A nanobody on the surface of MESH1: eighteen mutants, one interface

The nanobody studied here covers a patch of MESH1 where helices and loops meet. Charged side chains, both basic and acidic, lie beside a more hydrophobic stretch containing proline and tryptophan. The target, guanosine-3',5'-bis(diphosphate) 3'-pyrophosphohydrolase MESH1, is the animal relative of the bacterial enzymes that degrade the alarmone ppGpp. Every structure and every binding effect described below is a computed prediction, not a measurement.

Target, MESH1: MDSDAALLLEAADFAAFKHRDQRRKDTNSTPYINHPIGVARILSHEGGVTDIKVLQAALLHDTVEDTDTTLEELEAKFGEAVAGIVREVTDDKSLPKQERKRLQVEHAPHCSPQAKLVKLADKLYNLRDLNRCTPVGWNTERVQEYFVWASEVVKGLKGTNSALEGKLEDLFREAFNSDGKATRLYC
Starting nanobody: EVQLQESGGGLVQAGGSLRLSCAASGRTFSTLYMGWFRQAPGKEREFVAEINWGGDSTYYADSVKGRFTISRDNAKNTVYLQMNSLKPEDTAVYYCAADREGSLSVLYWGQGTQVTVSS

Folding the sequences together gives this model.
């Protein structure tokens, strides 16, 4: 049976297996799977997104970039539409970091509405994480650079989802109007 | 997939030195940030040191700065942690870790190697 609940669980199960040995850079070494689940939850619970293909793509969005998963494997298991969205949000790992970051900014306005939704939720999740807890091995300057870069990417995503964009705008306003007096909590 | 294997742990007296090695399998090693974390019994795993894939940028936890040096040899797919002036509070399991540059996650962990510093 291809209920939305079953489709969601199929994607979550696949992603949980693929990310099983990976951890976030927080002080608790949180299992990586919390990130794609959190991104999908932001879309559904804060963005009002009900499109199952977008929610599945959110659950799967880092599998090609961060595991041995291929786009062909995703297409075979989840179909062309889901694999296409994941392709649009996957960086070319053969390129240097600065080029990959520049291309995310350049390509943001040109990706599909579905990919834009996933990108908005991904940035919102990560910026909230940065606000709560500096990643292990990062300094304040690196966190600030991430916020600046993320704001440039999000500019290209405008017109996609007002609820998520509003939340991102609030985060950017707070970050850029602070004179370096942001308070962080250990997580 | 990348597999990480630590070696060089052991028992050492306070004030002594120890060199940890982490051998990696996989061609993608040369595009990864490499680092060391440690975990004492009953405590959270904590960051020790990190080095970018090119070897020209390093970061250290304040507790080890000036005593520990991270380095890498991309031809051998190996990262090192030179630990000098060891203290009993450095006693922990040391884990090699790898992530892609700019990642908010650690993608791969080693199995860990025990370092015990006696007083």
């Amino acid at each position: 049976m291809d209920s939305d609940a079953a489709l969601l669980l199929e994607a979550a199960d696949f992603a949980a297996f693929k990310h099983r040995d990976q951890r976030r850079k927080d002080t608790n070494s949180t299992p990586y799977i919390n990130h794609p689940i959190g991104v999908a939850r932001i879309l559904s619970h804060e963005g009002g997104v009900t499109d199952i293909k977008v929610l599945q793509a959110a659950l799967l969005h880092d599998t090609v970039e961060d595991t041995d998963t291929t786009l062909e494997e995703l297409e075979a298991k989840f179909g062309e539409a889901v694999a296409g969205i994941v392709r649009e949000v996957t960086d070319d790992k053969s390129l240097p970091k600065q080029e990959r970051k520049r291309l995310q900014v350049e390509h943001a306005p040109h990706c599909s509405p579905q990919a834009k939704l996933v990108k908005l939720a991904d940035k919102l999740y990560n910026l909230r994480d940065l606000n709560r807890c500096t990643p292990v091995g990062w300094n304040t300057e690196r966190v600030q650079e991430y916020f600046v870069w993320a704001s440039e990417v999000v500019k290209g995503l405008k017109g996609t989802n007002s609820a998520l964009e509003g939340k991102l705008e609030d985060l950017f306003r707070e970050a850029f109007n602070s004179d370096g007096k942001a308070t962080r909590l250990y997580c | 997939e990348v597999q990480l294997q630590e070696s060089g742990g052991g028992l050492v007296q306070a004030g002594g030195s120890l060199r940890l090695s982490c051998a990696a399998s996989g061609r993608t090693f040369s595009t990864l940030y490499m680092g060391w974390f440690r975990q004492a019994p009953g405590k959270e795993r904590e960051f020790v040191a990190e080095i970018n894939w090119g070897g020209d940028s390093t970061y250290y936890a304040d507790s080890v700065k000036g005593r520990f040096t991270i380095s890498r040899d991309n031809a051998k797919n190996t990262v090192y942690l030179q630990m000098n002036s060891l203290k009993p509070e450095d006693t922990a399991v040391y884990y090699c870790a790898a992530d892609r540059e700019g990642s908010l996650s650690v993608l791969y962990w080693g199995q860990g190697t025990q370092v015990t510093v006696s007083s």

Residues are numbered sequentially along each chain. In the starting model, the third binding loop (CDR3) does most of the work. Binder Leu104 packs on target Asn126, Leu130, Pro135 and Trp138, and its backbone hydrogen-bonds with that of target Lys25. Binder Glu50 and Asp99 form salt bridges with the same lysine, while binder Arg100 pairs with target Glu65 and Asp66. Framework residues Phe37 and Phe47 pack on target Val136. This nanobody is the first reference; each mutant is built on the reference of the moment.

1. The first mutant combines Glu101Lys, Gly102Phe and Leu104Phe, all in CDR3. Bearing these substitutions, the binder is predicted to bind the target far more strongly, and it becomes the reference. Glu101 only packed on target Lys97; Lys101 forms a salt bridge with target Glu145. Gly102 made little contact, whereas Phe102 packs on target Lys101, Glu145, Tyr146 and Trp149. Phe104 keeps the contacts of Leu104 and adds target Arg24 and Tyr146. The binder also shifts on the surface. Added aromatic area and a better-matched charge probably both help, but their shares cannot be separated.

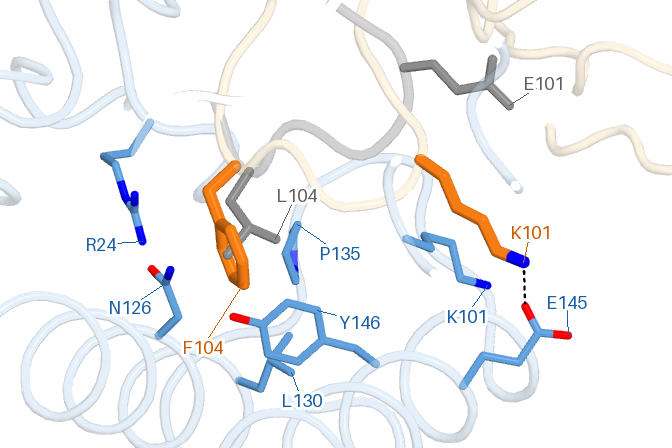
Close-up of Leu104Phe and Glu101Lys, with the old side chains gray, the new ones orange and target residues, including Arg24, Leu130, Glu145 and Tyr146, blue. The close-ups each come from a single predicted structure, whose polar contacts are dashed; the description keeps to bonds found in a majority of the models.

2. Next come Thr28Ile in CDR1 with Ser103Thr and Leu107Phe in CDR3. For this trio, predicted binding is far lower, and the reference stands. All three original residues sit at the margin, making only slight contact with the target. The model finds no reliable placement for the mutant, so its contacts cannot explain the loss.

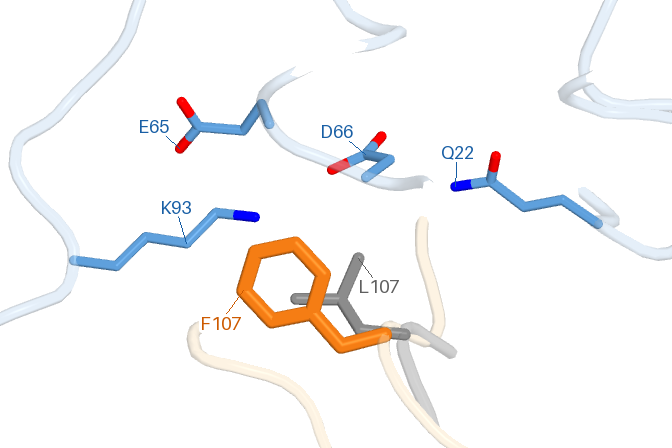
Close-up of Leu107Phe, the mutant laid onto the earlier pose, near target Gln22, Glu65, Asp66 and Lys93.

3. Phe104Trp is tested alone. The mutation is predicted to be detrimental to binding, and the reference is kept. Trp104 retains the backbone hydrogen bonding with target Lys25 and most of the packing, gains target Asp129 and loses Tyr146. The larger ring system may simply suit this site less well than phenylalanine.

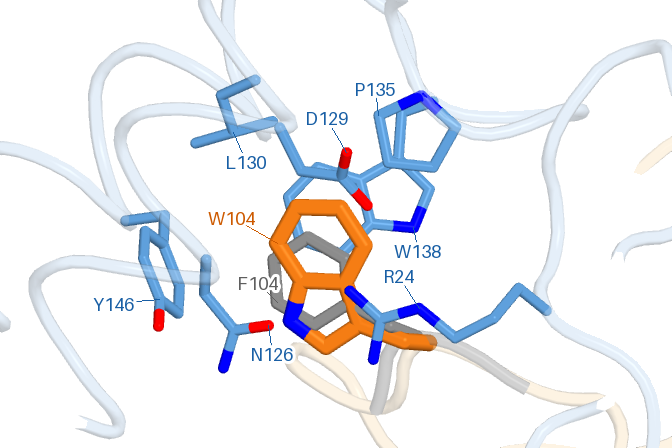
Close-up of Phe104Trp among target Arg24, Asn126, Asp129, Leu130, Pro135, Trp138 and Tyr146.

4. Asp99Tyr, Phe104Trp and Ser105Asp are combined in CDR3. Predicted affinity is far lower than that of the reference, which remains in place. In the reference, Asp99 forms salt bridges with target Lys25 and Arg142, and Ser105 hydrogen-bonds to target Gln22. The mutant has no dependable pose. Tyrosine cannot supply the charge of Asp99, a plausible contribution to the loss, alongside the tryptophan already disfavored alone.

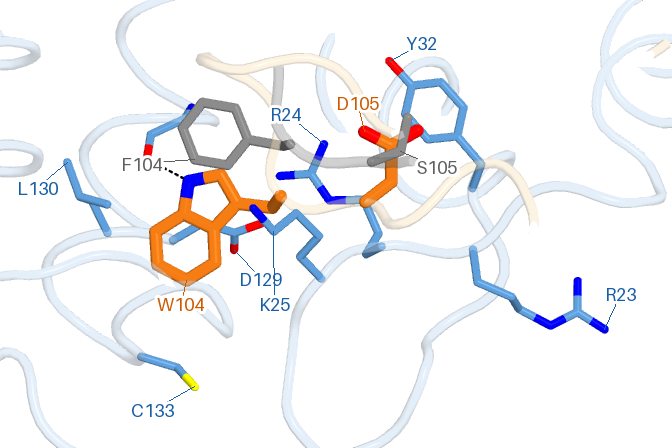
Close-up of Phe104Trp and Ser105Asp near target Arg24, Lys25, Tyr32, Asn126 and Leu130.

5. Phe102Trp stands alone. With this mutation made, the binder is expected to bind the target much worse, so the reference does not change. Phe102 packs on target Lys101, Glu145, Tyr146 and Trp149; with tryptophan, the model no longer places the binder with confidence. Since the aromatic character is preserved, the greater size is the likelier problem.

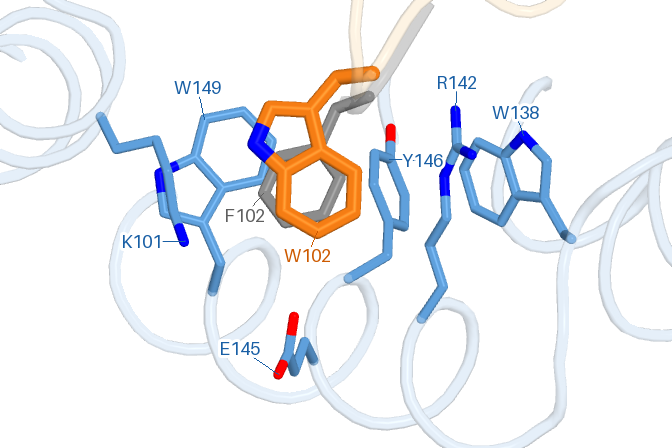
Close-up of Phe102Trp near target Lys101, Trp138, Arg142, Glu145, Tyr146 and Trp149.

6. Arg100Tyr and Ser105Arg enter CDR3 together. Relative to the reference, predicted binding improves, and this double mutant takes over the role. Binder Arg100 paired with target Glu65 but also lay near the like-charged Lys93 and Arg100 of the target. Tyr100 instead packs on target Lys97 and keeps the backbone hydrogen bond to target Arg142. Arg105 gains a salt bridge with target Asp66. Relief of repulsion and the new charge pair may each contribute.

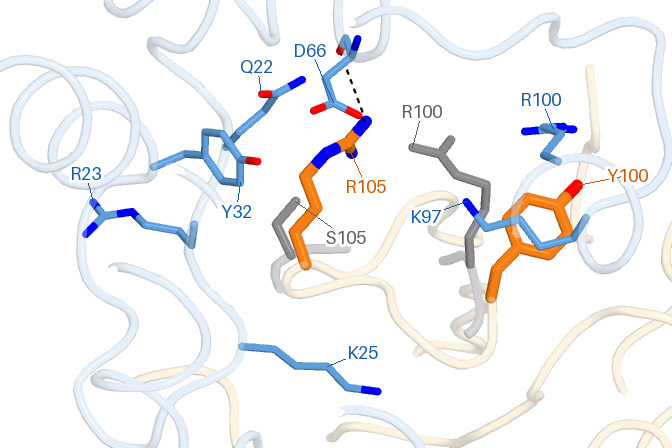
Close-up of Ser105Arg and Arg100Tyr, with target Gln22, Tyr32, Asp66, Lys97 and Arg100 among the residues drawn.

7. Tyr33Trp in CDR1 is joined by Asp99Val and Arg105Lys in CDR3. This trio is likely to be strongly detrimental to binding, according to the prediction, and the reference holds. Tyr33 packs on target Arg142, which Asp99 also engages by a salt bridge. No trustworthy pose emerges for the mutant. Valine removes the negative charge facing target Lys25 and Arg142, a probable weakness, though the other mutations may matter too.

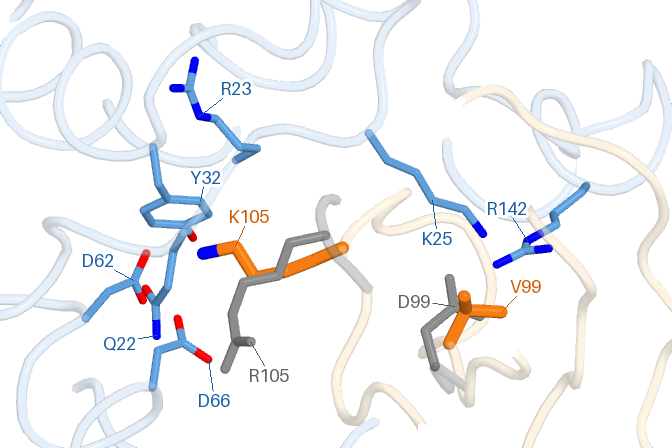
Close-up of Arg105Lys and Asp99Val, the mutant laid onto the earlier pose, near target Gln22, Lys25, Tyr32, Asp66 and Arg142.

8. Asn52Asp and Trp53Ser in CDR2 accompany Asp99Gly in CDR3. Bearing them, the binder is predicted to bind far less strongly, and the reference is retained. Asn52 has no steady target contact and Trp53 only grazes target Gln98, whereas Asp99 holds its two salt bridges. The mutant's pose is unreliable. Glycine offers no side-chain charge, so the loss of those pairs is a reasonable suspect.

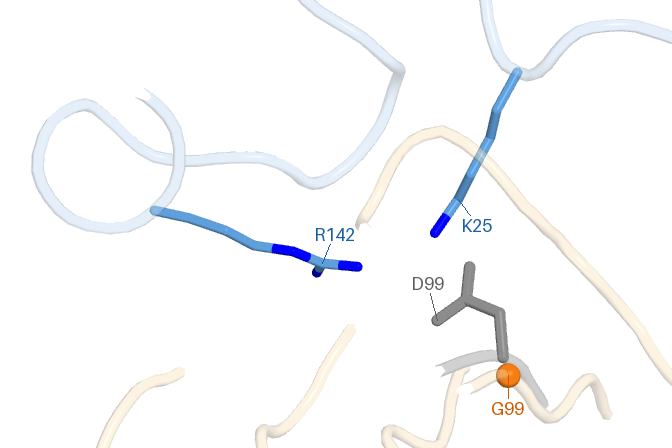
Close-up of Asp99Gly, the mutant laid onto the earlier pose, near target Lys25 and Arg142.

9. Trp53Leu is made alone in CDR2. Predicted affinity is about equal to that of the reference, which is not replaced. Trp53 only grazes target Gln98, and Leu53 has no steady contact at all. So little interaction is at stake that a neutral result is unsurprising.

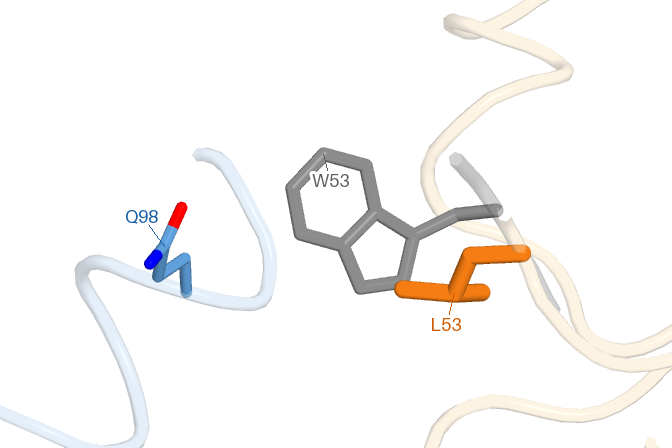
Close-up of Trp53Leu near target Gln98.

10. Lys101Asp and Ser103Thr are introduced together. Relative to the reference, predicted binding deteriorates severely, and the reference stays. Asp101 exchanges the salt bridge with target Glu145 for one with target Lys97, and Thr103 packs on target Trp138 and Tyr146. The binder shifts, however, and Asp99 loses its salt bridge with target Lys25. The new contacts apparently do not repay that loss.

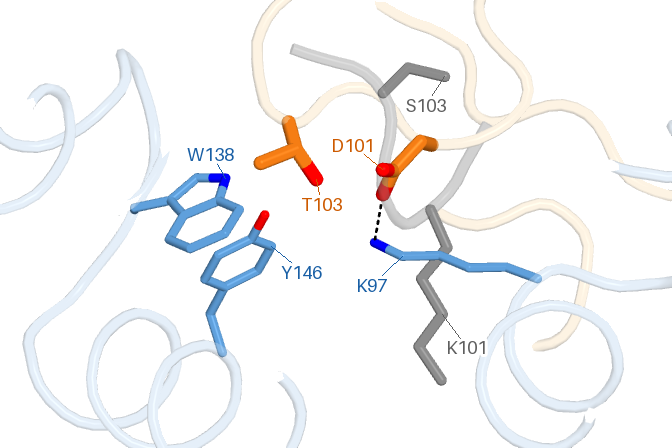
Close-up of Lys101Asp and Ser103Thr, the old binder laid onto the new pose, near target Lys97, Trp138 and Tyr146.

11. Tyr100Trp, Ser103Asn and Val106Ile all fall in CDR3. For this mutant, binding is predicted to be far lower; the reference remains. Tyr100 packs on target Lys97, Val106 packs on target Lys25, and Ser103 makes only light contact. All three replacements are larger, and crowding is possible, but without a confident pose the cause stays open.

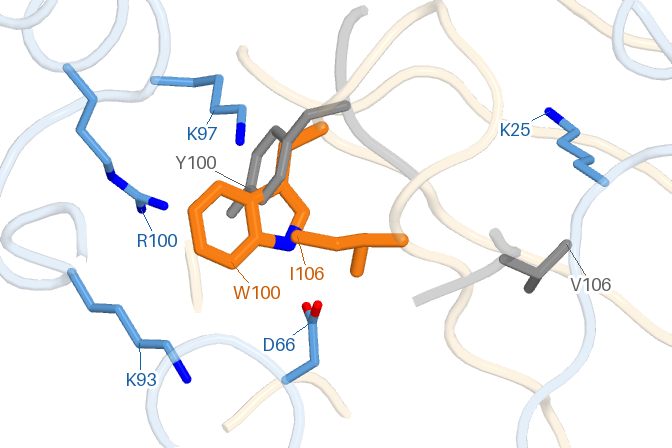
Close-up of Tyr100Trp and Val106Ile, the mutant laid onto the earlier pose, near target Lys25, Asp66, Lys93, Lys97 and Arg100.

12. Tyr100Ile and Phe102Leu are paired. If both are made, the binder is expected to bind much worse, and the reference is unchanged. Two aromatic rings disappear, one packed on target Lys97 and the other on target Lys101, Glu145, Tyr146 and Trp149. The model cannot settle the mutant's position. Losing aromatic surface is a likely cause, with the two sites unresolved.

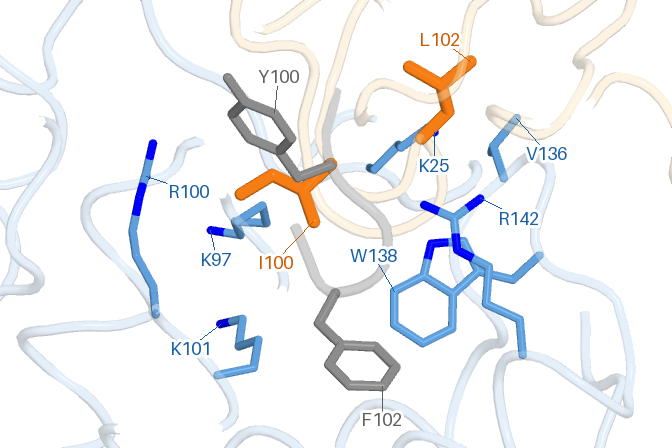
Close-up of Phe102Leu and Tyr100Ile, the mutant laid onto the earlier pose, with target Lys97, Lys101, Trp138 and Arg142 among the residues drawn.

13. Tyr59Arg in CDR2 is combined with Tyr100Phe and Lys101Met in CDR3. The set is predicted to be strongly detrimental to binding, leaving the reference in place. Tyr59 packs on target Gly137, while Lys101 forms its salt bridge with target Glu145. The mutant gives no secure pose. Methionine cannot maintain that charge pair, which may account for part of the loss.

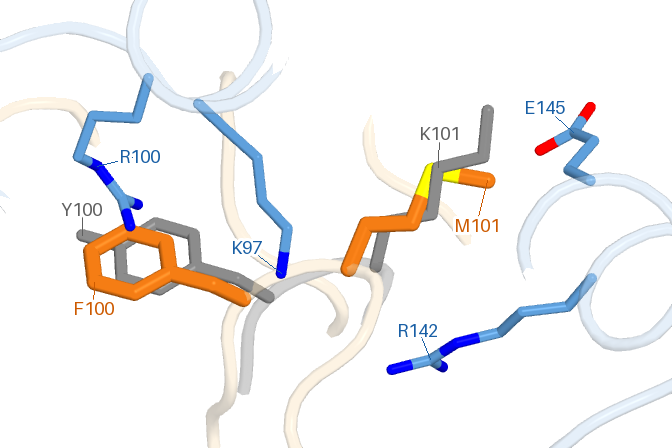
Close-up of Lys101Met and Tyr100Phe near target Lys97, Arg100, Arg142 and Glu145.

14. Phe102Ser is a single mutation. Predicted affinity is far below that of the reference, which is kept. Serine is small and polar, and it cannot replace the broad packing of Phe102 on target Lys101, Glu145, Tyr146 and Trp149. That loss probably explains why no convincing pose remains.

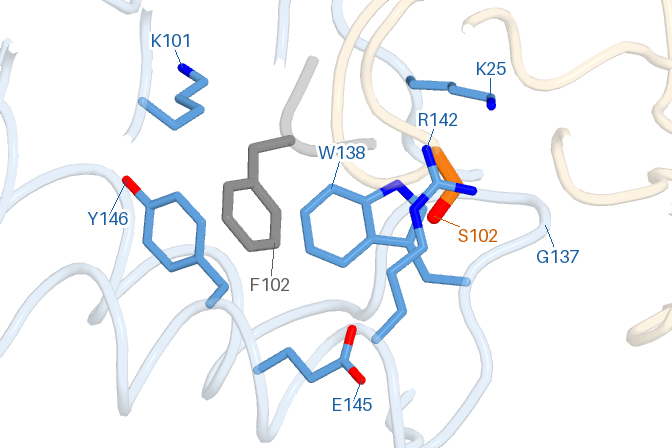
Close-up of Phe102Ser, the mutant laid onto the earlier pose, near target Lys101, Trp138, Arg142, Glu145 and Tyr146.

15. Trp53Leu returns, now with Gly54Asp in CDR2 and Leu107Asp in CDR3. Bearing all three, the binder is predicted to bind more strongly and becomes the reference. Trp53Leu alone was neutral, so the gain probably involves Gly54Asp, Leu107Asp or both. Yet none of the new side chains has a steady target contact, and the contacts do not explain the improvement.

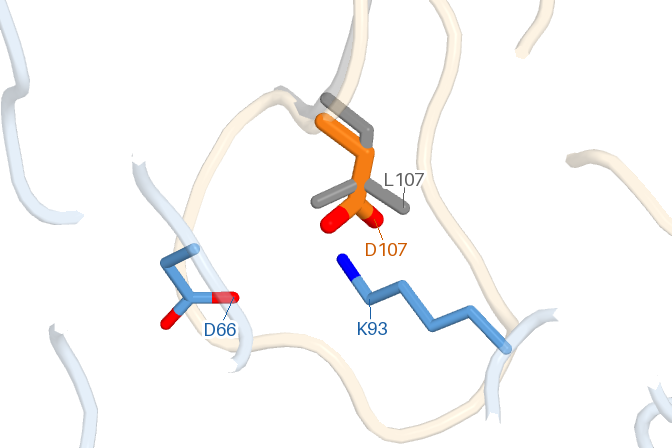
Close-up of Leu107Asp near target Asp66 and Lys93.

16. Tyr59Ser is tested alone in CDR2. Relative to the reference, predicted binding improves, and the mutant replaces it. Ser59 still packs on target Gly137, and framework Phe37 regains packing on target Val136. A small side chain seems sufficient opposite glycine, and may let the neighboring surfaces settle more closely.

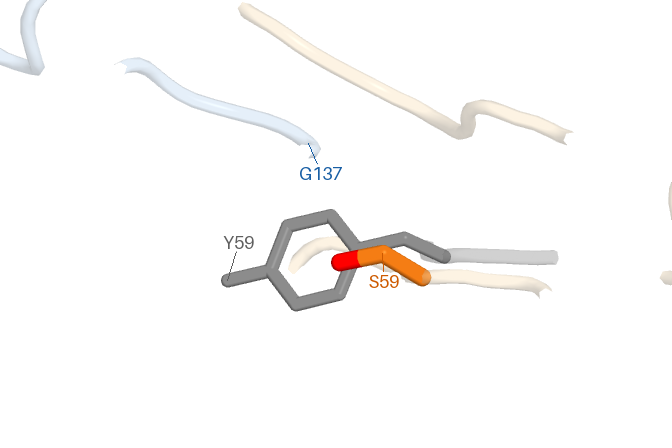
Close-up of Tyr59Ser near target Gly137.

17. Tyr100Glu, Phe102Lys and Arg105Gln change three CDR3 contacts at once. Predicted binding is far lower, and the reference stands. Glu100 gains a salt bridge with target Lys93 but sits near like-charged target Glu65. Lys102 keeps packing on target Tyr146 and Trp149 but loses target Lys101 and Glu145. Gln105 still hydrogen-bonds to target Asp66, without the salt bridge. Weaker packing and lost charge pairing are both plausible causes.

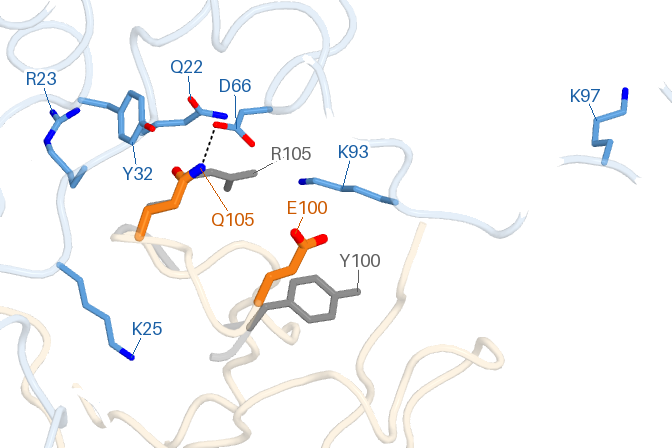
Close-up of Arg105Gln and Tyr100Glu, with target Gln22, Tyr32, Asp66, Lys93 and Lys97 among the residues drawn.

18. Ser59Met, Lys101Ile and Phe104His form another trio. If they are made, the binder is predicted to bind worse, so the reference is not displaced. Met59 still packs on target Gly137. Ile101 loses the salt bridge with target Glu145, and His104 gives up packing on target Leu130, Pro135 and Trp138 while gaining a hydrogen bond to target Tyr146. The more polar ring probably serves this hydrophobic site less well.

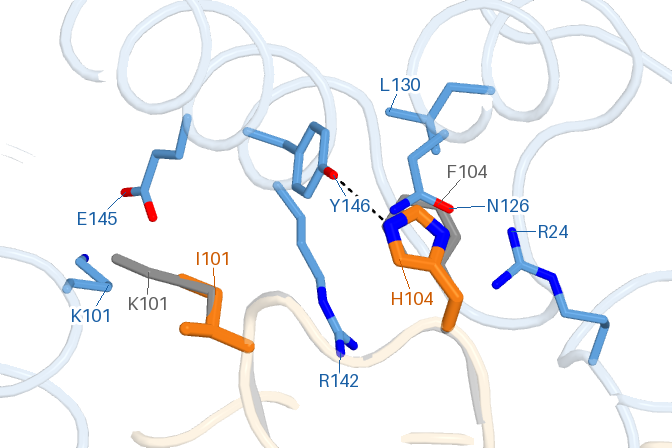
Close-up of Phe104His and Lys101Ile near target Arg24, Lys101, Asn126, Leu130, Arg142, Glu145 and Tyr146.

The best design is therefore the Tyr59Ser mutant, with all the changes carried forward before it. It is predicted to bind far more strongly than the starting nanobody.

Best design: EVQLQESGGGLVQAGGSLRLSCAASGRTFSTLYMGWFRQAPGKEREFVAEINLDGDSTSYADSVKGRFTISRDNAKNTVYLQMNSLKPEDTAVYYCAADYKFSFRVDYWGQGTQVTVSS

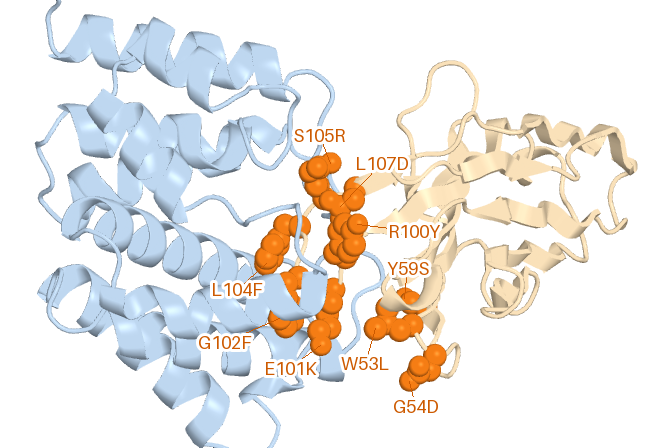
The whole final complex, target pale blue and binder pale orange, with side chains that differ from the start shown as orange spheres.

What this target wants, according to the predictions, is a CDR3 that joins aromatic packing to well-placed charge. Position 102 gives the clearest lesson: phenylalanine is favored, while tryptophan and serine each fail alone, and leucine and lysine fail in combinations. Position 104 also favors phenylalanine, against the hydrophobic stretch around target Leu130, Pro135 and Trp138; tryptophan is worse alone, and histidine is worse in company.

Charge should answer charge. The predictions favor an acid at position 99, facing target Lys25 and Arg142, a lysine at 101 for target Glu145, and an arginine at 105 for target Asp66. Replacements there fare poorly, but always alongside other mutations, so the individual costs remain uncertain. The same caution applies to Tyr100, which packs on target Lys97.

At position 59, opposite target Gly137, small serine is favored over tyrosine. Position 53 tolerates leucine and appears to carry little of the interface. Aspartates at 54 and 107 accompany a gain that the contacts do not explain, so they are better kept than treated as a rule. Above all, the predictions advise against resizing Phe102 or removing charges that already have a partner.